Tuning a minibinder against a YigZ family protein

An arginine projects from one of the target's helices, offering a binder both a charged tip and a long stem to lie against. It belongs to a YigZ family protein from Chloroflexota, at a site that also takes in an exposed strand and an acidic loop. All structures and binding outcomes here are computed predictions, and none was measured in an experiment.

Target sequence: MSKPYFVPSTSTDTPHRSETEVARSRFITTVARVESVDEARKFLAKVRSAMADANHHVYAFRVGYGQSVIEGVSDDGEPTGTAGPPVLAILRGTDIGDTIIVITRYFGGTKLGTGGLVRAYSEATHIALNSLKTEQKIEKRWVGLDLPYPLYQPIKMLILDYGGTIEEETFTGEVSLMTIFPLEAIPEFEKALSDASAGRIKAVVLD

Starting binder, 67 residues: MREPTPEELEELRALAEELGFRLVRVDDPAEIDALAERAFAISDEYFVLRLEDEDGVSAYMVVPESQ

The predicted pose of the binder on its target:
């Protein structure tokens, strides 16, 4: 069961950007919400194209959070392990998912060494993430219910108590509800629904 | 053990084909790290779907073809 997590409030059209400077090199960090590998790779291509004269476009991304996560990482010509992996490690340490971080470097003529590069990419990542606006991603599912009229009001209150919202109501020989619930609330709602209906009403959870 | 969705697996297969990379299932966390290190030395990038539940961790990795 996936847990709620945070995502960038910024889209690929209006990404978050910050800049740091270390040893005369400029590090431009661009962060955006991406919900698939394809979206992450298209965004990377957009950043590369916009700053085509840069020496490196290092990246790390995490799509998803918790039990199922797709990650991608690159040093893009920096010494092995000095750029992308530090960025990914910092991102892994957060509750932020559905995120790509691209760090574009313009070389300033002074070599940093491997330890210096790790620190520079880590600092750029921390600064970007500290100023990044995020919002909670709550995975939700449609839940269908068919119930007799006498149970309409008590079940309606139960839906609200467990964080559900009623999107559609249809009144025929029975009441049909199309609702939306936070994914993690559904097990407890199903238990409460069974208790309230003596097991006669079953929620149909749509993927 | 959590299984990938068909959509997740198809996305990784498409990625592997596009890059000329191979898709490898890995069931041992230590082997994930070892393969990632080898992949990085060759292509300077790799991709991984990490799957975790109470029974353990497994991964599907998209890594370069060469040895």

The binder's second strand pairs backbone to backbone with the target from Q67 to V73. Its first helix lies against the target's V37 and the arginine, R41, while its second helix reaches the target's P85. Each design makes one swap in the reference, the best binder so far, which is initially the starting sequence.

The first design is E45D. The binder's E45, on the pairing strand, hydrogen-bonds to the target's Y59 and rests against S74. With the swap, the modelled interface deteriorates. Aspartate bonds to S74 instead of Y59, probably because it is one carbon too short to reach the tyrosine's hydroxyl.

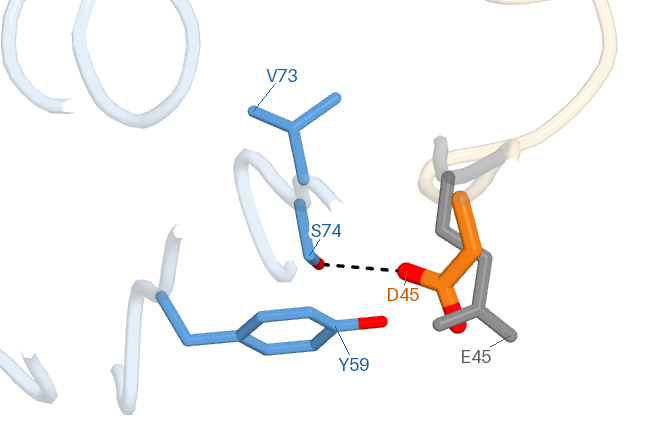
E45D beside target Y59, V73 and S74, with the old side chain gray, the new one orange and target residues blue. Each close-up shows one of several predicted models, with close polar atoms joined by dashes; the discussion ignores those that don't recur across predictions.

L15E puts a charge on the binder's first helix, where leucine lies against the target's V37 and R41. The modelled interaction gets much weaker. Glutamate touches both residues and even forms a salt bridge with R41, but that apparently cannot repay the cost of replacing a hydrophobic group with a partly buried charge.

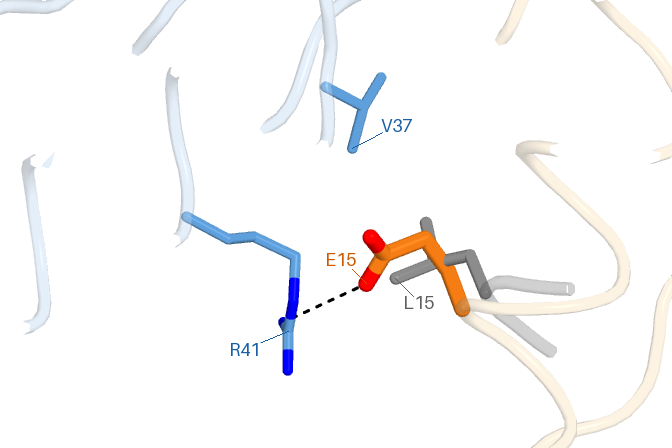
L15E with target V37 and R41.

On the second helix, F40K replaces a ring that covers the target's V73, S74, D75 and P85. This is predicted to destabilize the complex. Lysine leaves those partners for T80, so the likely cost is uncovering the nonpolar V73 and P85.

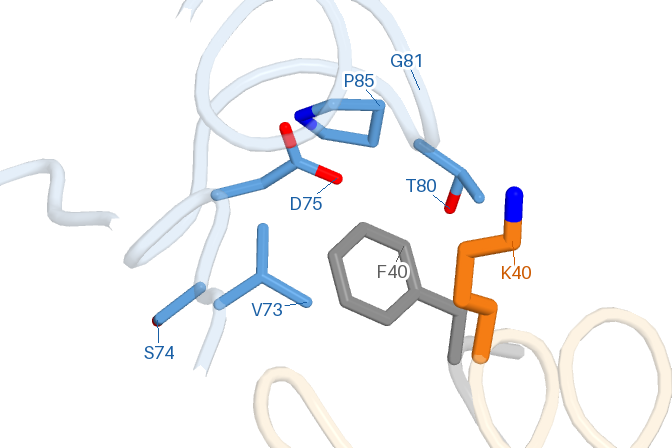
F40K near target V73, S74, D75, T80 and P85.

E45W places a bulky ring where glutamate meets the target's Y59 and S74. The modelled interface deteriorates sharply. Tryptophan keeps contact with S74 but, like aspartate, loses the hydrogen bond to Y59. Its size may add a poor fit to that shared loss.

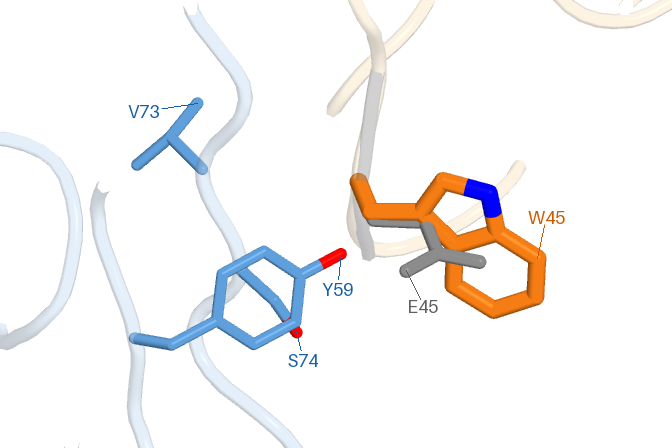
E45W with target Y59, V73 and S74.

Y46E alters the next strand residue, whose backbone pairs with the target's V73 while its ring lies against that valine. Predicted binding becomes far weaker. The binder can no longer be placed reliably, so there are no new contacts to interpret. Plausibly, the ring shelters the strand pairing in a way that a charged side chain cannot.

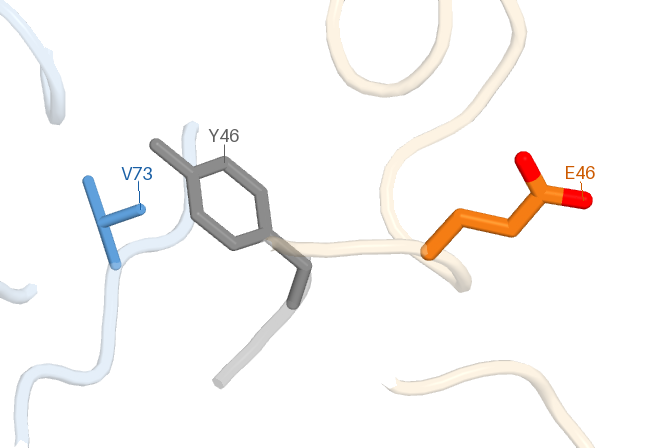
Y46E laid onto the reference's pose, beside target V73.

At the far end of the strand, E52D shortens a residue that meets the target's Q67 through a backbone hydrogen bond. The modelled interaction is essentially unchanged. Aspartate keeps the bond, as might be expected of a contact that does not use the side chain.

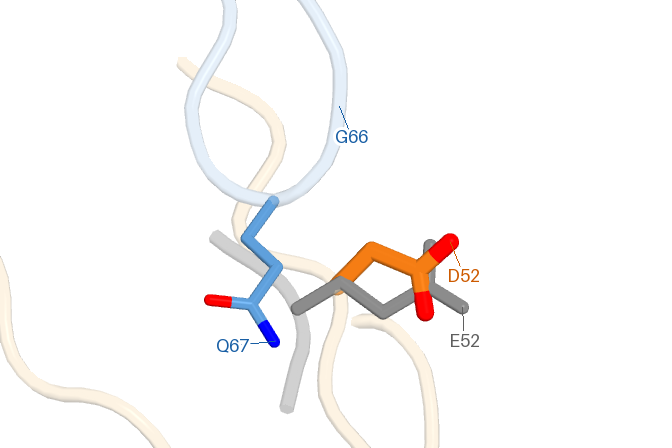
E52D next to target G66 and Q67.

D44T changes the binder loop leading into the strand. D44 hydrogen-bonds through its backbone to the target's S74 and D75, and through its side chain to the backbone of D76 and G77. The swap is predicted to destabilize the complex. Threonine keeps only the first set of bonds. The carboxylate's hold on the target loop therefore seems worth having, despite the like charge on D75.

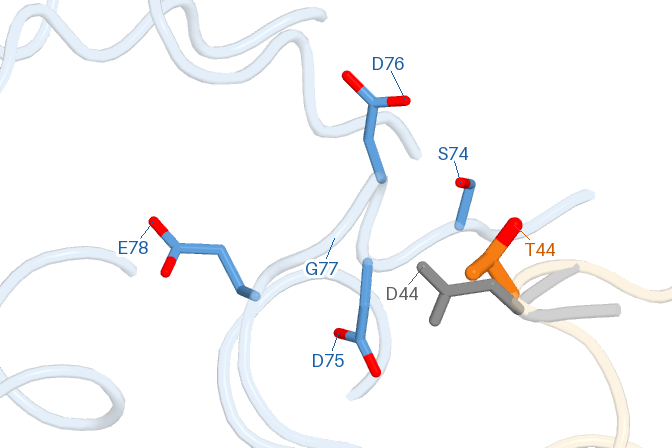
D44T against the target stretch from S74 to E78.

F40R tries arginine in place of the ring over the target's V73, S74, D75 and P85. The modelled interface holds about level. Of those contacts, arginine keeps P85, which lysine gave up, and this may be why the two positive residues fare differently.

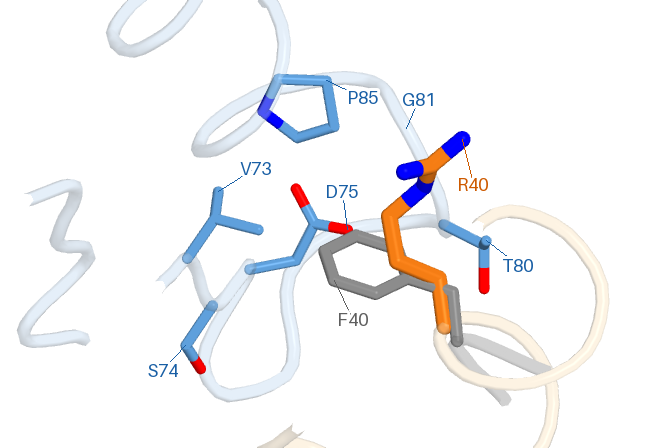
F40R near target V73, S74, D75, T80 and P85.

Near the binder's N terminus, R2K exchanges one positive residue for another where arginine leans on the target's Q67. The modelled interaction gets stronger. Lysine leans on the same glutamine, and the contacts do not explain the gain. R2K is carried forward in the new reference.

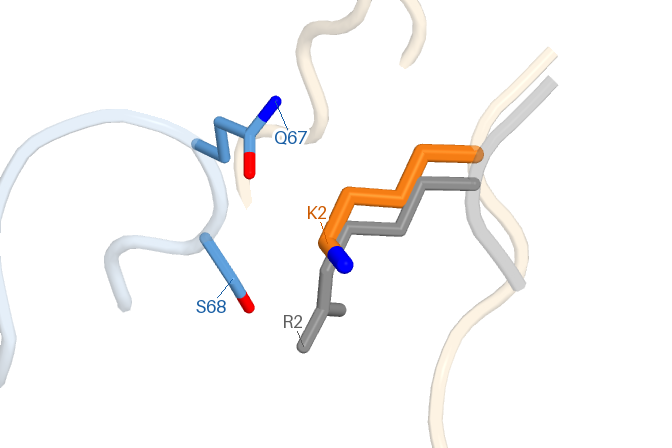
R2K with target Q67 and S68.

L49V trims a strand residue that sits against the target's I70. The result is a large deterioration of the modelled interface. Valine only grazes S68, V69 and I70, and the binder's L15 also loses contact with V37. Although valine generally suits strands, leucine's reach seems necessary to fill this hydrophobic space.

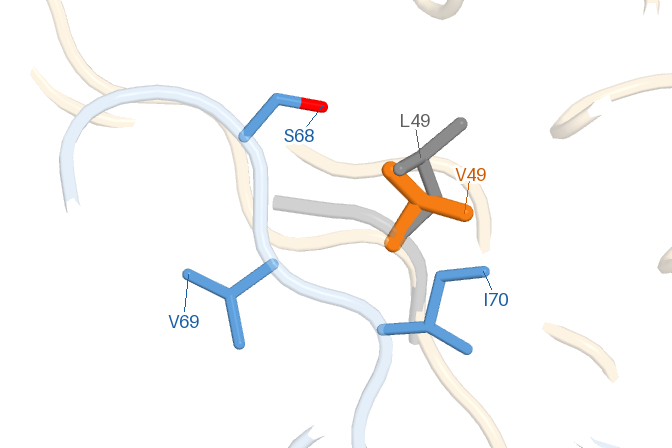
L49V opposite target S68, V69 and I70.

R50I removes a charge from the strand. R50 pairs with the backbone of the target's V69, touches E71 and sits near the similarly charged R92. Predicted stability hardly moves. Isoleucine keeps the backbone bond but loses both the E71 contact and the repulsion from R92, effects that may cancel.

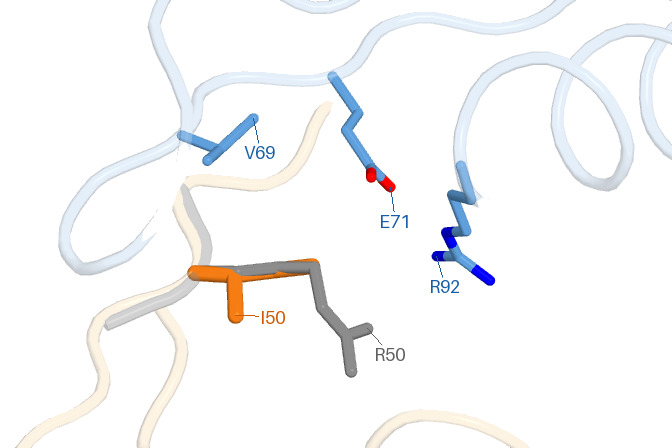
R50I among target V69, E71 and R92.

E45D now returns on the reference carrying K2, where glutamate still bonds to the target's Y59 and touches S74. The modelled interaction again gets weaker. Aspartate touches Y59 this time, but its hydrogen bond goes to S74, suggesting that contact with the tyrosine is no substitute for bonding to it.

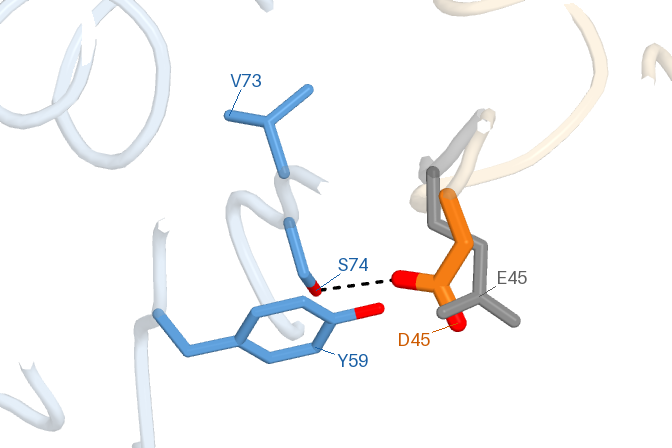
E45D in the binder carrying K2, with target Y59, V73 and S74.

L51Y enlarges a strand residue that rests on the target's S68. This is predicted to destabilize the complex considerably. Tyrosine still touches S68, but the binder's K2 loses contact with Q67. The ring may be too large for the space and disturb its neighbours.

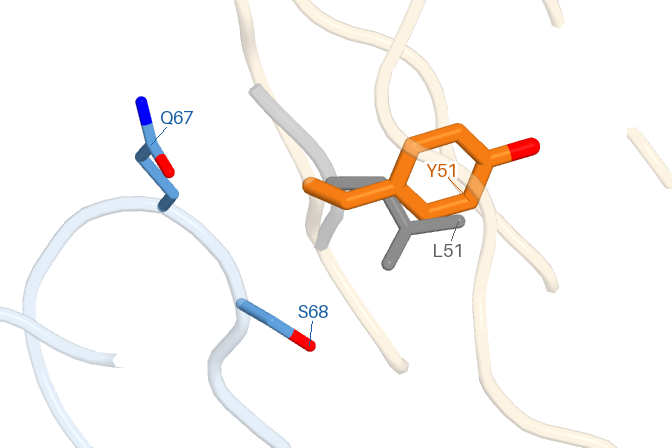
L51Y beside target Q67 and S68.

L51V puts a smaller side chain in place of the same leucine on the target's S68. The modelled interface deteriorates, though less than with tyrosine. Valine scarcely reaches Q67 and S68, and the binder's L15 slips off V37. Together, the two swaps suggest a space fitted to leucine's size.

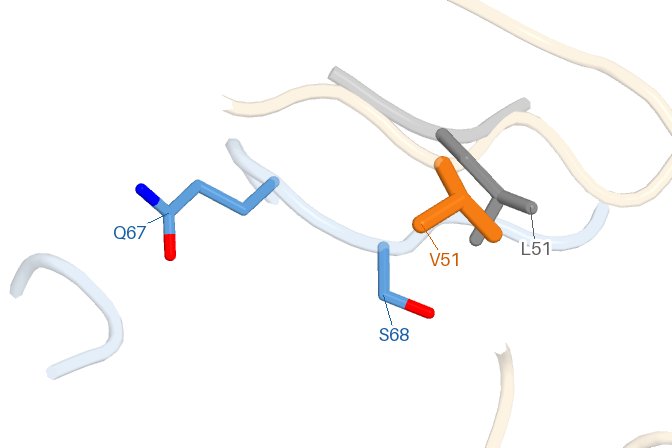
L51V beside target Q67 and S68.

E18Q neutralizes a glutamate on the first helix that forms a salt bridge with the target's R41. The modelled interaction stays much as it was. Glutamine makes only glancing contact with R41, so the bridge appears to contribute little, as is common when water competes for both charges.

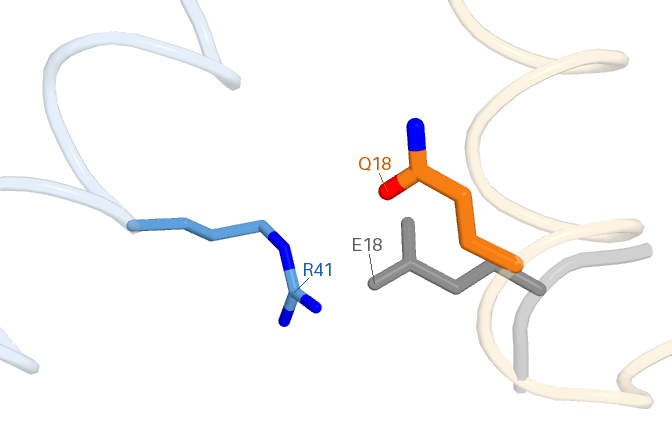
E18Q facing target R41.

F40L substitutes a smaller hydrophobic residue for the ring on the target's V73, S74, D75 and P85. The modelled interface improves. Leucine keeps V73 and P85 and lets go of the polar pair, while the binder's R50 gains contact with R92. Leucine may fit the nonpolar patch more neatly than the ring, and cover it better than lysine or arginine. F40L joins R2K in the reference.

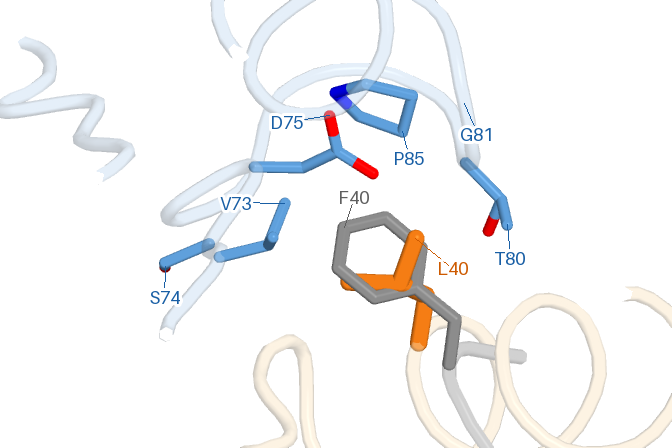
F40L near target V73, S74, D75, T80 and P85.

E18K reverses the charge of the glutamate bridging to the target's R41. Predicted stability remains about the same. Lysine sets a positive charge near R41, and the binder's F47 loses contact with that arginine. As with glutamine, the charge here seems to matter little, and the reference keeps E18.

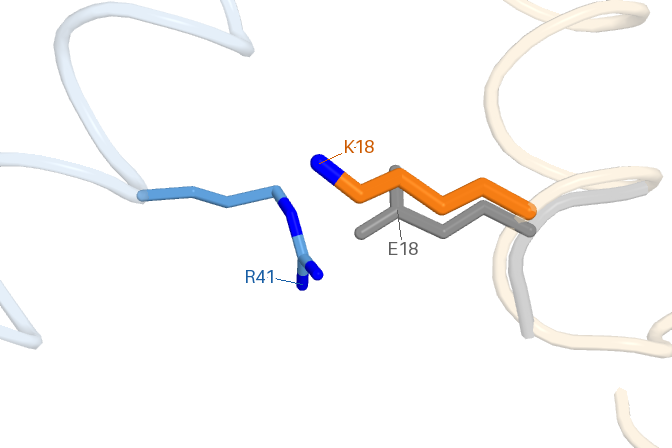
E18K facing target R41.

The best design overall is R2K/F40L. Its modelled interaction is much stronger than that of the starting binder, and its interface is predicted with confidence.

Final binder: MKEPTPEELEELRALAEELGFRLVRVDDPAEIDALAERALAISDEYFVLRLEDEDGVSAYMVVPESQ

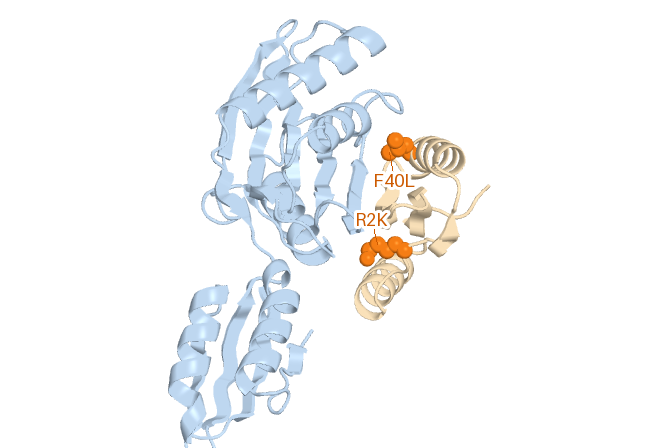
The final complex, with the target pale blue, the binder pale orange and the side chains of R2K/F40L as orange spheres.

For this target, the predictions favor a binder strand paired along the target's Q67 to V73, supported by well-fitted hydrophobic side chains. On the binder, that means tyrosine at 46 against the target's V73, leucine at 49 against I70 and leucine at 51 against S68. The helices add leucine at 15 over the target's V37 and R41, and leucine at 40 over V73 and P85. The binder's F47 lies against the target's F61 and G72 and usually R41, but its importance is untested.

The favored polar contacts depend on reach and geometry: glutamate at binder position 45 for the target's Y59, and aspartate at 44 for the backbone of the acidic loop. Lysine is preferred to arginine at binder position 2, for no evident reason, while positions 18, 50 and 52 tolerate the swaps tried.

The models argue against glutamate at binder positions 15 and 46, lysine at 40, threonine at 44, valine at 49 or 51, tyrosine at 51, and aspartate or tryptophan at 45. Around the target's R41, they favor keeping hydrophobic contact over adding a salt bridge.